Client: How does a nanobody grip a helical surface where hydrophobic side chains sit among charged and polar ones?

Consultant: It has to cover the nonpolar patches while leaving the polar groups a partner or access to water. Our target, a DUF3574 domain-containing protein from Fictibacillus macauensis ZFHKF-1, poses that problem. All structures and outcomes here come from computation rather than measurement.

Client: The target sequence is: MGQFKTGVTQGFNFTTGTNYRITVGINDGDTNCQPIPTAQALAYIERVCSVTFPNGYTVLESVTGYTDRRTGRPYVQTSFVIIVLNTTEAEVLECVSLYSQRFNQRILVERTRVDYTYYK

The starting nanobody, our current lead, is: EVQLVESGGGVVQPGGSLRLSCAASGSISKYRVAAWYRQAPGKQRELVALIFSNGTIDSADSVKGRFTISRVNAKDTVYLQMNSLRPEDTALYYCYMLFIEGSTVDKYWGQGTLVTVSS

A model of the two together, with the target as the first chain:
Amino acid sequence: MGQFKTGVTQGFNFTTGTNYRITVGINDGDTNCQPIPTAQALAYIERVCSVTFPNGYTVLESVTGYTDRRTGRPYVQTSFVIIVLNTTEAEVLECVSLYSQRFNQRILVERTRVDYTYYK
Amino acid sequence: EVQLVESGGGVVQPGGSLRLSCAASGSISKYRVAAWYRQAPGKQRELVALIFSNGTIDSADSVKGRFTISRVNAKDTVYLQMNSLRPEDTALYYCYMLFIEGSTVDKYWGQGTLVTVSS
Repeated sequence: MGQFKTGVTQGFNFTTGTNYRITVGINDGDTNCQPIPTAQALAYIERVCSVTFPNGYTVLESVTGYTDRRTGRPYVQTSFVIIVLNTTEAEVLECVSLYSQRFNQRILVERTRVDYTYYK
Repeated sequence: EVQLVESGGGVVQPGGSLRLSCAASGSISKYRVAAWYRQAPGKQRELVALIFSNGTIDSADSVKGRFTISRVNAKDTVYLQMNSLRPEDTALYYCYMLFIEGSTVDKYWGQGTLVTVSS
């Protein structure tokens, strides 16, 4: 009677690494209109990621917004957040340079130090 | 300093073919990405095809099956093979190359080569 966890060892074995978070709005930066259908934009984003980040990537569809402080006008757009672990600055630069050119947009890049592991 | 020189544009009938080339001069390193863009009158410049340094390619949906980007082994020349040309392919075609060394990004554009598809 009673259950005993004799064959299961639980815990984390973390590795220290660098995480990149890249936020890409798909409205044109000059017109603030979306010239490319969302499905087409996502397909391009994923294609670039699959070539540039062979060790893995995550893409999240999102909404980003801000308000122009001078006019009070709100701006909202569809965006994608790309999360990449185990990559290089050169690979991230390749990726964001292509997105900046494709979407005519400033690209937000965040870099953080993380402890990570894959738990099975 | 890198200079990109396009060639191969011209006038062709619908259904015809052209091969564009782009030669990079002055570069001591390999491009990270090369691409062809085009701009028709009154329209925004649009991506036509990409080639990555590892040889992987991607093309815009509008040209898939008709246009093929490629390179020679030296990687100083990039081509666009354009088959089954249509009047809507009429545009100024630009070569683009992206170079990355360390934390430095250099972006280069060619002067453009005109492709006209008309009967």

Numbering runs sequentially along each chain, with no antibody scheme, and substitutions are always in the binder. The first design changes valine 33 to isoleucine in CDR1, where the valine rests against target Glu94 and Leu98. Is that harmful or helpful to the complex?

Consultant: Very harmful, by prediction. No reliable binding arrangement emerges. Isoleucine adds just one carbon, so the space is probably tight.

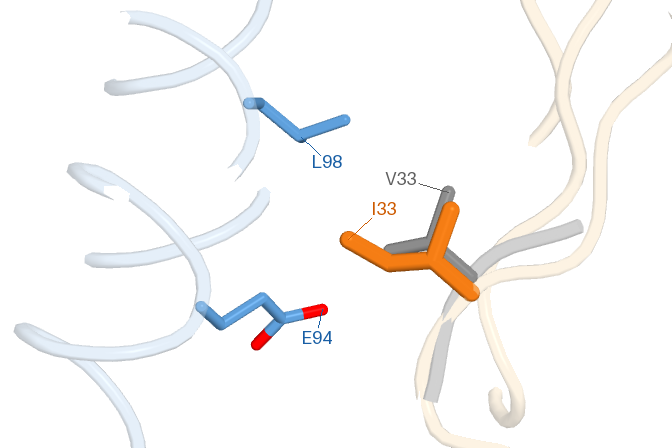
Valine 33 to isoleucine beside target Glu94 and Leu98, with the old side chain gray, the new one orange and target residues blue. Here and below, any dashes link polar atoms that lie close in one sampled model; the text counts only contacts that most of the models share.

Client: Lysine 107 in CDR3 only grazes target Ser97. Is lysine 107 to histidine deleterious to binding?

Consultant: No, it is predicted to be advantageous, and this becomes the current lead. Histidine lies against target Ser97 and Gln101, and binder Trp109 gains a hydrogen bond to Gln101, though binder Tyr37 and Phe52 each give up a contact. A compact polar ring may suit this uncharged patch better than a flexible cation.

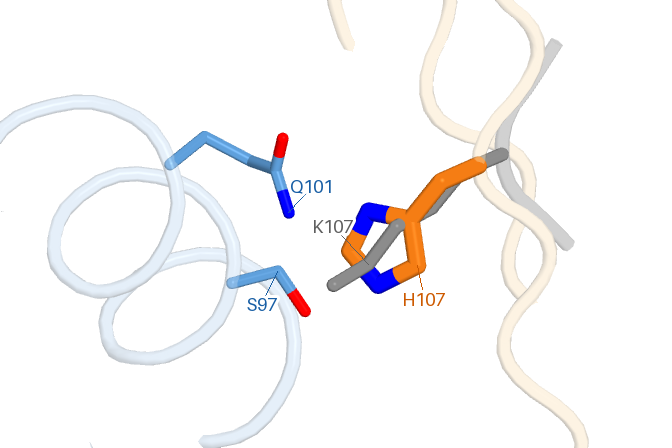
Lysine 107 to histidine, with target Ser97 and Gln101.

Client: Next come arginine 32 to isoleucine and asparagine 54 to threonine. The arginine touches target Ala90 and forms a salt bridge with Glu94; the asparagine, in CDR2, brushes target Val51. Which way does affinity move?

Consultant: Sharply downward in the prediction, with no dependable complex. Losing the charge pair is a plausible cause, but the substitutions cannot be separated.

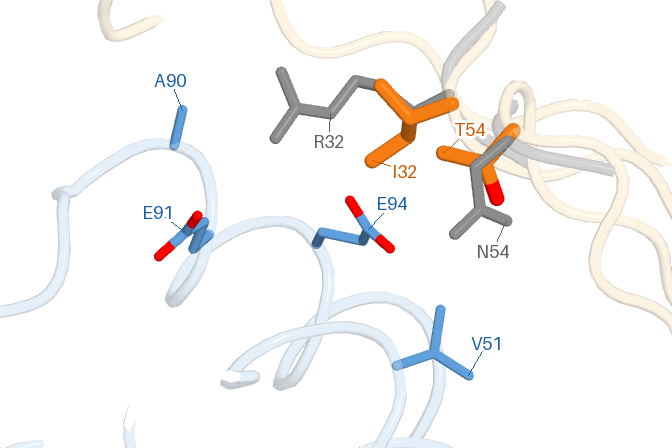
Arginine 32 to isoleucine and asparagine 54 to threonine, overlaid on the earlier pose, with target Val51, Ala90, Glu91 and Glu94.

Client: What is the verdict on glycine 102 to aspartate with histidine 107 to lysine? The glycine skims target Leu93, and the histidine meets Ser97 and Gln101.

Consultant: Strongly detrimental, as modelled. Aspartate stays peripheral, lysine again hardly reaches Ser97, and binder Trp109 loses its hydrogen bond. Undoing the earlier gain probably contributes, and aspartate may also constrain the loop.

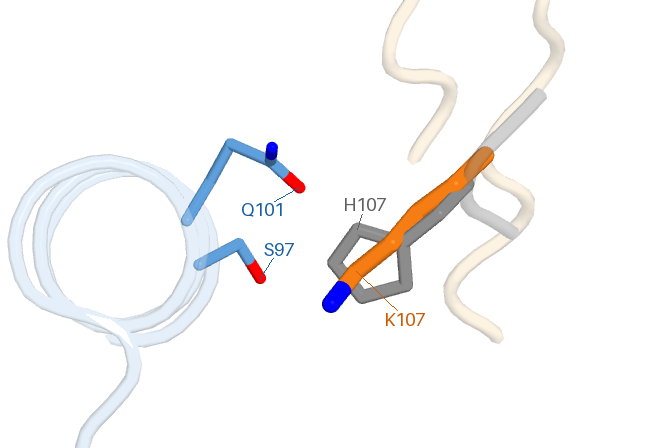
Histidine 107 to lysine, with target Ser97 and Gln101.

Client: Valine 105 in CDR3 leans on target Leu93. Does valine 105 to proline harm or help?

Consultant: Neither; it is predicted to be roughly neutral, so the current lead stays. Proline keeps the Leu93 contact, suggesting that another small nonpolar residue can do this job.

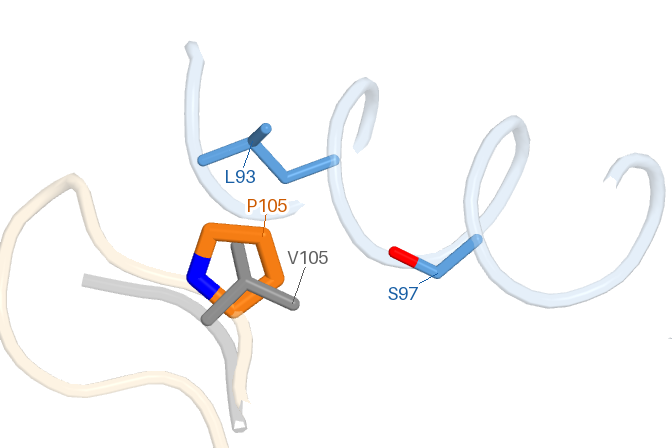
Valine 105 to proline, with target Leu93 and Ser97.

Client: Take arginine 32 to isoleucine with tyrosine 96 to phenylalanine. The arginine pairs with target Glu94, and the CDR3 tyrosine touches target Gln101. Is that deleterious?

Consultant: Yes, severely so in the prediction, and the binder finds no convincing placement. Both designs with Ile32 fare this way, which casts suspicion on it without clearing the loss of the tyrosine hydroxyl.

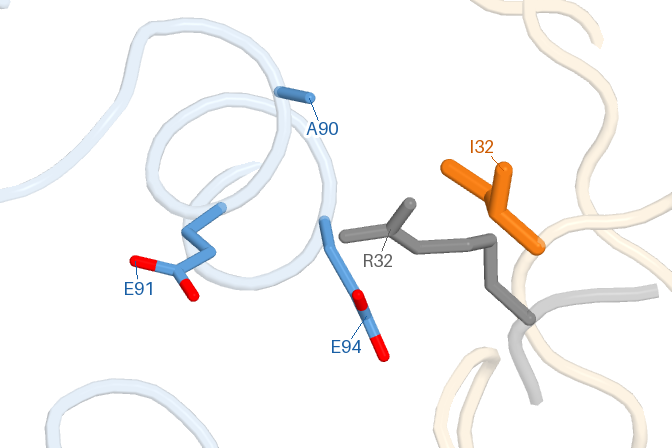
Arginine 32 to isoleucine, with target Ala90, Glu91 and Glu94.

Client: Aspartate 58 in CDR2 forms a salt bridge with target Arg47. Where does affinity go with aspartate 58 to glutamine, plus tyrosine 96 to methionine beside target Gln101?

Consultant: Far downward, as computed, leaving no trustworthy structure. A charge and an aromatic ring disappear together, and either loss could matter.

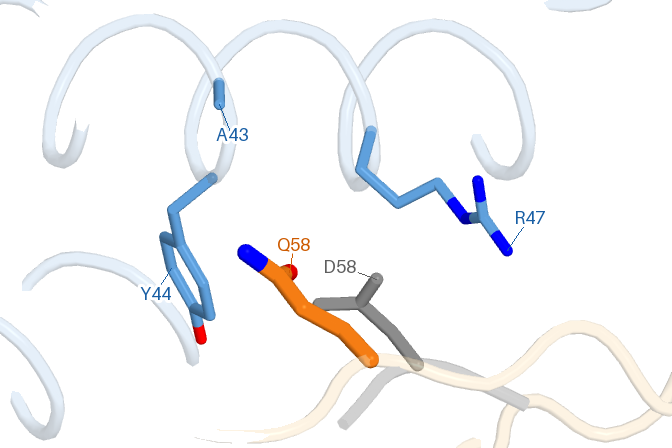
Aspartate 58 to glutamine, with target Ala43, Tyr44 and Arg47.

Client: Phenylalanine 52 in CDR2 covers target Val48, Val51 and Leu98. Your verdict on phenylalanine 52 to isoleucine?

Consultant: Predicted to be highly detrimental, with no settled binding mode. Hydrophobicity alone seems insufficient; the broad ring probably spans these residues as a shorter, branched chain cannot.

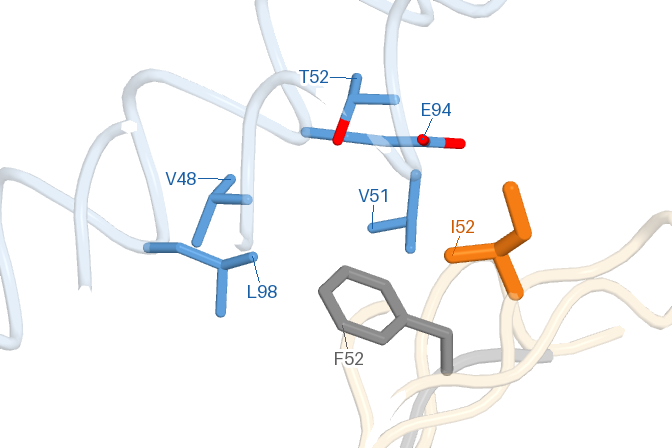
Phenylalanine 52 to isoleucine, with target Val48, Val51, Thr52, Glu94 and Leu98.

Client: Threonine 56, also in CDR2, sits against target Val51. Is threonine 56 to serine harmful or helpful?

Consultant: Neither, by prediction, and it is not carried forward. Serine still reaches Val51, so the methyl group looks dispensable. The salt bridge from binder Asp58 to target Arg47 also disappears without evident cost.

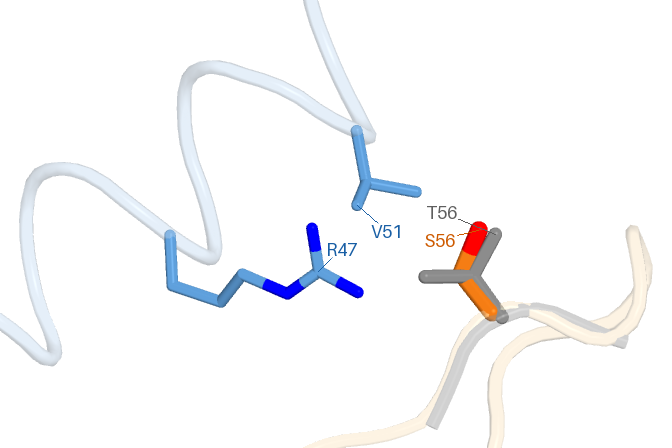
Threonine 56 to serine, with target Arg47 and Val51.

Client: In CDR2, leucine 50 contacts target Tyr44, while asparagine 54 lies at the fringe of Val51. Is leucine 50 to phenylalanine with asparagine 54 to threonine deleterious?

Consultant: Yes, greatly, in the model, which yields no credible complex. The ring may crowd Tyr44, but Thr54 appears only in designs that fare this badly, so it is suspect too.

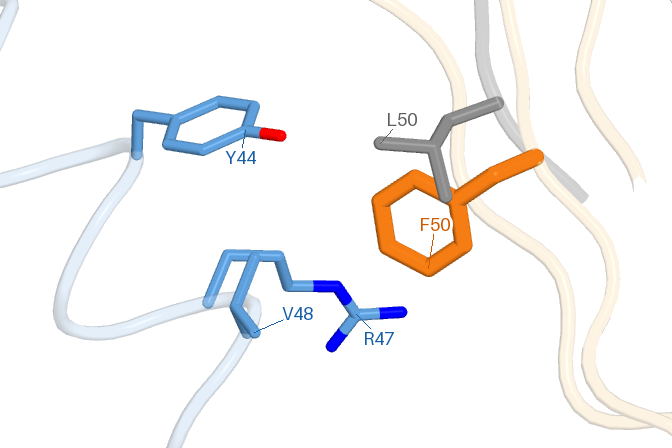
Leucine 50 to phenylalanine, with target Tyr44, Arg47 and Val48.

Client: Which way does affinity move with threonine 56 to phenylalanine, at that contact with target Val51?

Consultant: Steeply downward, as predicted, and the binder's position becomes uncertain. Since serine is tolerated, the likely problem is bulk.

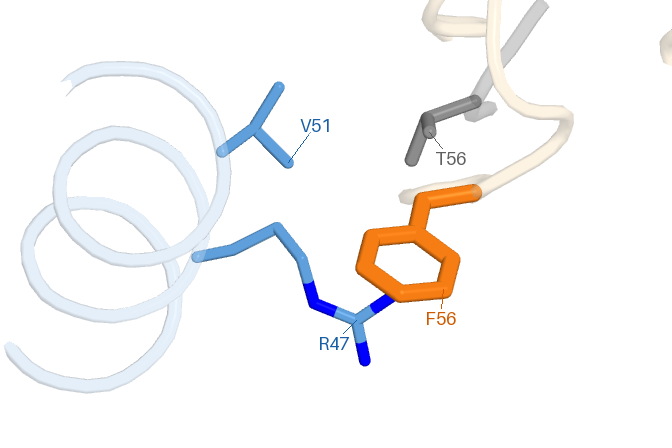
Threonine 56 to phenylalanine, with target Arg47 and Val51.

Client: What about phenylalanine 52 to lysine with isoleucine 100 to methionine? The ring covers target Val48, Val51 and Leu98, and the CDR3 isoleucine meets target Ala90, Leu93 and Glu94.

Consultant: The computed verdict is strongly detrimental, without a reliable pose. A charge on that hydrophobic patch is probably costly, though methionine's share is unknown.

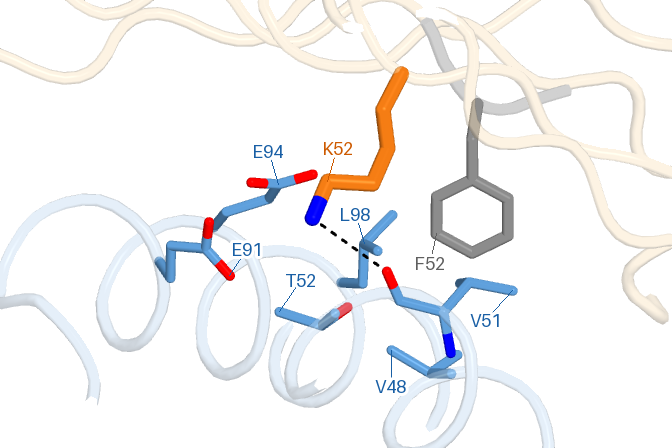
Phenylalanine 52 to lysine, with target Val48, Val51, Thr52, Glu91, Glu94 and Leu98.

Client: Does arginine 32 to alanine with glycine 102 to tyrosine harm or help? The arginine engages target Ala90 and Glu94, while the glycine only skirts Leu93.

Consultant: It is predicted to harm. Alanine makes no lasting contact, tyrosine hardly reaches Leu93, and binder Ser103 loses its hydrogen bond to target Glu89. Binder Ser53 now hydrogen-bonds to Glu94, perhaps partly offsetting the missing salt bridge.

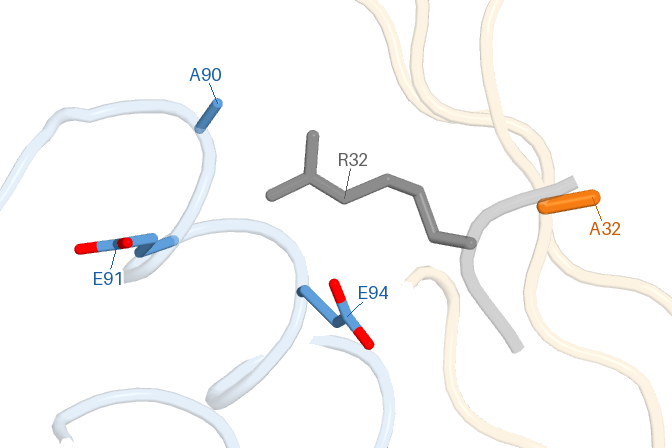
Arginine 32 to alanine, with target Ala90, Glu91 and Glu94.

Client: Is histidine 107 to leucine deleterious, where the ring lies on target Ser97 and Gln101?

Consultant: Yes, the prediction is weaker binding. Leucine only brushes Gln101, and binder Ile57 loses its backbone hydrogen bond to target Arg47. With lysine also inferior, the polar patch seems to prefer histidine's flat, polar ring.

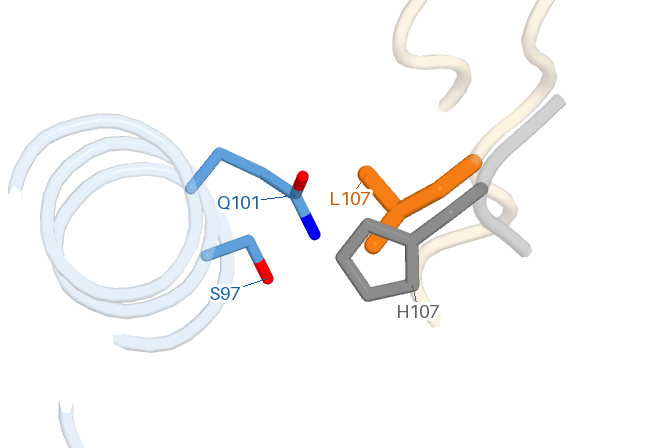
Histidine 107 to leucine, with target Ser97 and Gln101.

Client: Where does affinity go with phenylalanine 52 to alanine and tyrosine 96 to phenylalanine? Those residues touch the target's Val48, Val51 and Leu98 patch and its Gln101, respectively.

Consultant: Far downward in the model, with no well-defined complex. Alanine presumably leaves the patch uncovered, consistent with the other replacements at 52, but Phe96 may contribute.

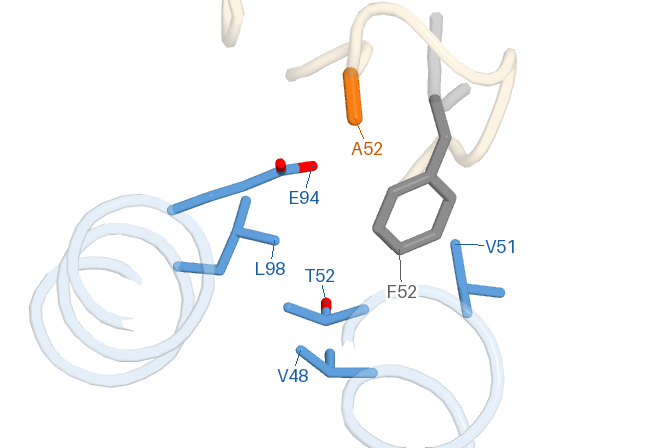
Phenylalanine 52 to alanine, with target Val48, Val51, Thr52, Glu94 and Leu98.

Client: The binder's own leucine 98, in CDR3, contacts target Glu94 and Ser97. Verdict on leucine 98 to isoleucine?

Consultant: Detrimental, as predicted. Isoleucine keeps Glu94 but trades Ser97 for target Leu98. Despite new contacts elsewhere, binder Ile100, Ser103 and His107 lose target Leu93, Glu89 and Ser97, respectively. Branching nearer the backbone may shift the loop.

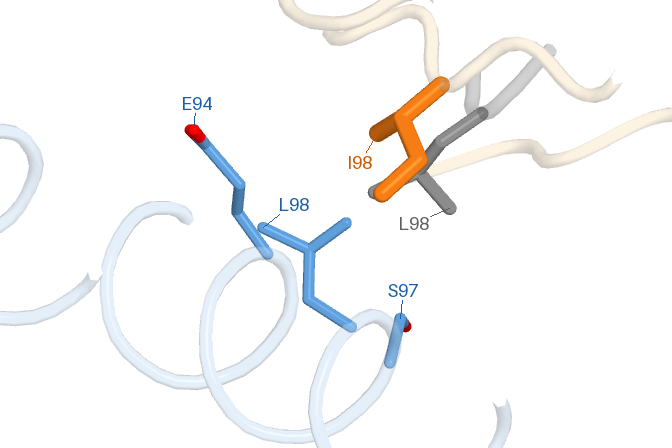
Leucine 98 to isoleucine, with target Glu94, Ser97 and Leu98.

Client: Is arginine 32 to isoleucine with leucine 98 to valine harmful or helpful? Both original residues meet target Glu94, the arginine also touching Ala90 and the leucine Ser97.

Consultant: Very harmful, by prediction, and no believable arrangement results. The salt bridge goes, and valine branches early like isoleucine, so both may be at fault.

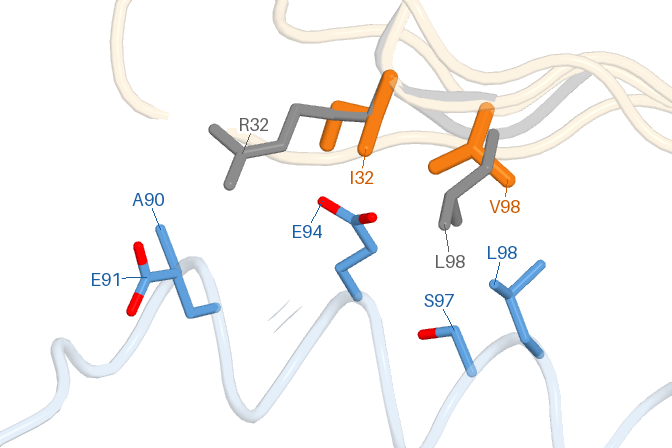
Arginine 32 to isoleucine and leucine 98 to valine, overlaid on the earlier pose, with target Ala90, Glu91, Glu94, Ser97 and Leu98.

Client: Is aspartate 58 to tyrosine with valine 105 to alanine deleterious? The aspartate pairs with target Arg47, and the valine rests on target Leu93.

Consultant: No, it is predicted to be advantageous, and the current lead now takes both substitutions. Tyrosine lies against target Tyr44 and Arg47, while alanine keeps Leu93. Binder Gln44 gains contact with target Asp28, and binder Ser103 loses its hydrogen bond to Glu89. Aromatic packing may outweigh an exposed salt bridge, but neither substitution is tested alone.

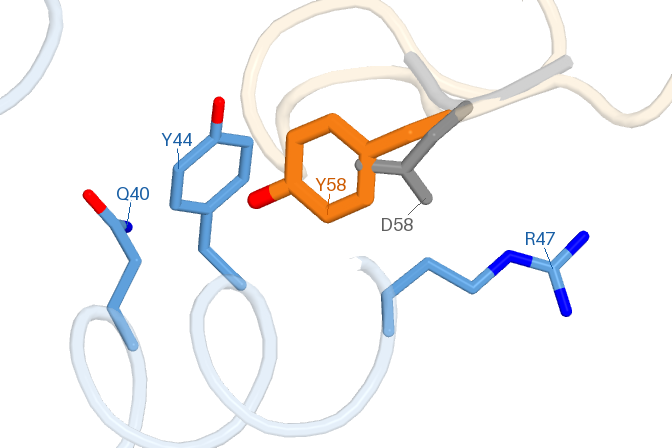
Aspartate 58 to tyrosine, with target Gln40, Tyr44 and Arg47.

Client: Which way does affinity move with arginine 32 to lysine and leucine 50 to glutamate? The arginine bridges to target Glu94, and the leucine touches target Tyr44 and Leu98.

Consultant: Downward, as computed. Lysine touches Glu94 without a salt bridge. Glutamate hydrogen-bonds to Tyr44 but loses target Leu98, and binder Trp109 loses its hydrogen bond to Gln101. The missing ion pair and a partly buried acid are both plausible costs.

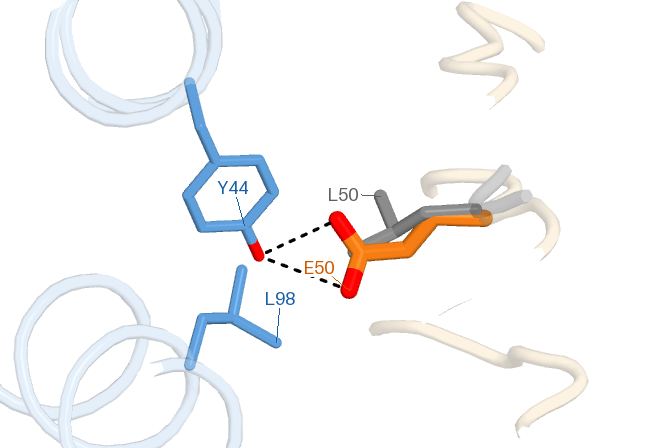
Leucine 50 to glutamate, with target Tyr44 and Leu98.

Client: Which design comes out best overall?

Consultant: The one combining lysine 107 to histidine, aspartate 58 to tyrosine and valine 105 to alanine. It is predicted to bind far better than the start, with a confidently modelled interface.

Its sequence is: EVQLVESGGGVVQPGGSLRLSCAASGSISKYRVAAWYRQAPGKQRELVALIFSNGTIYSADSVKGRFTISRVNAKDTVYLQMNSLRPEDTALYYCYMLFIEGSTADHYWGQGTLVTVSS

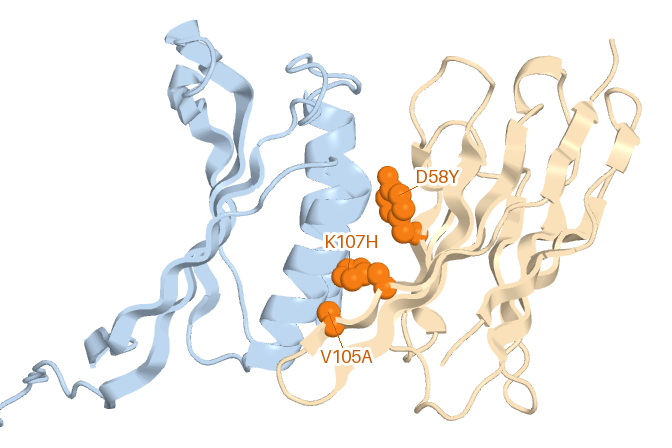
The whole final complex, with the target pale blue, the binder pale orange and side chains that differ from the start as orange spheres.

Client: So what does this target want from a binder?

Consultant: The predictions favor closely fitted nonpolar contacts: binder Phe52 across target Val48, Val51 and Leu98, Val33 against Glu94 and Leu98, and binder Leu98 against Glu94 and Ser97. Binder Leu50 and Ile100 extend that surface, though neither is varied alone.

Around it, they favor binder His107 at target Ser97, with Tyr96 and Trp109 at Gln101. On evidence from paired substitutions, they also favor binder Arg32 opposite target Glu94, and Tyr58 against Tyr44 and Arg47. Binder positions 56 and 105 accept small residues.

They argue against extra bulk at binder positions 33 and 56, branching near the backbone at 98, and giving up the ring at 52 or 107. More tentatively, they discourage new charges on the hydrophobic patch and replacing the arginine at 32.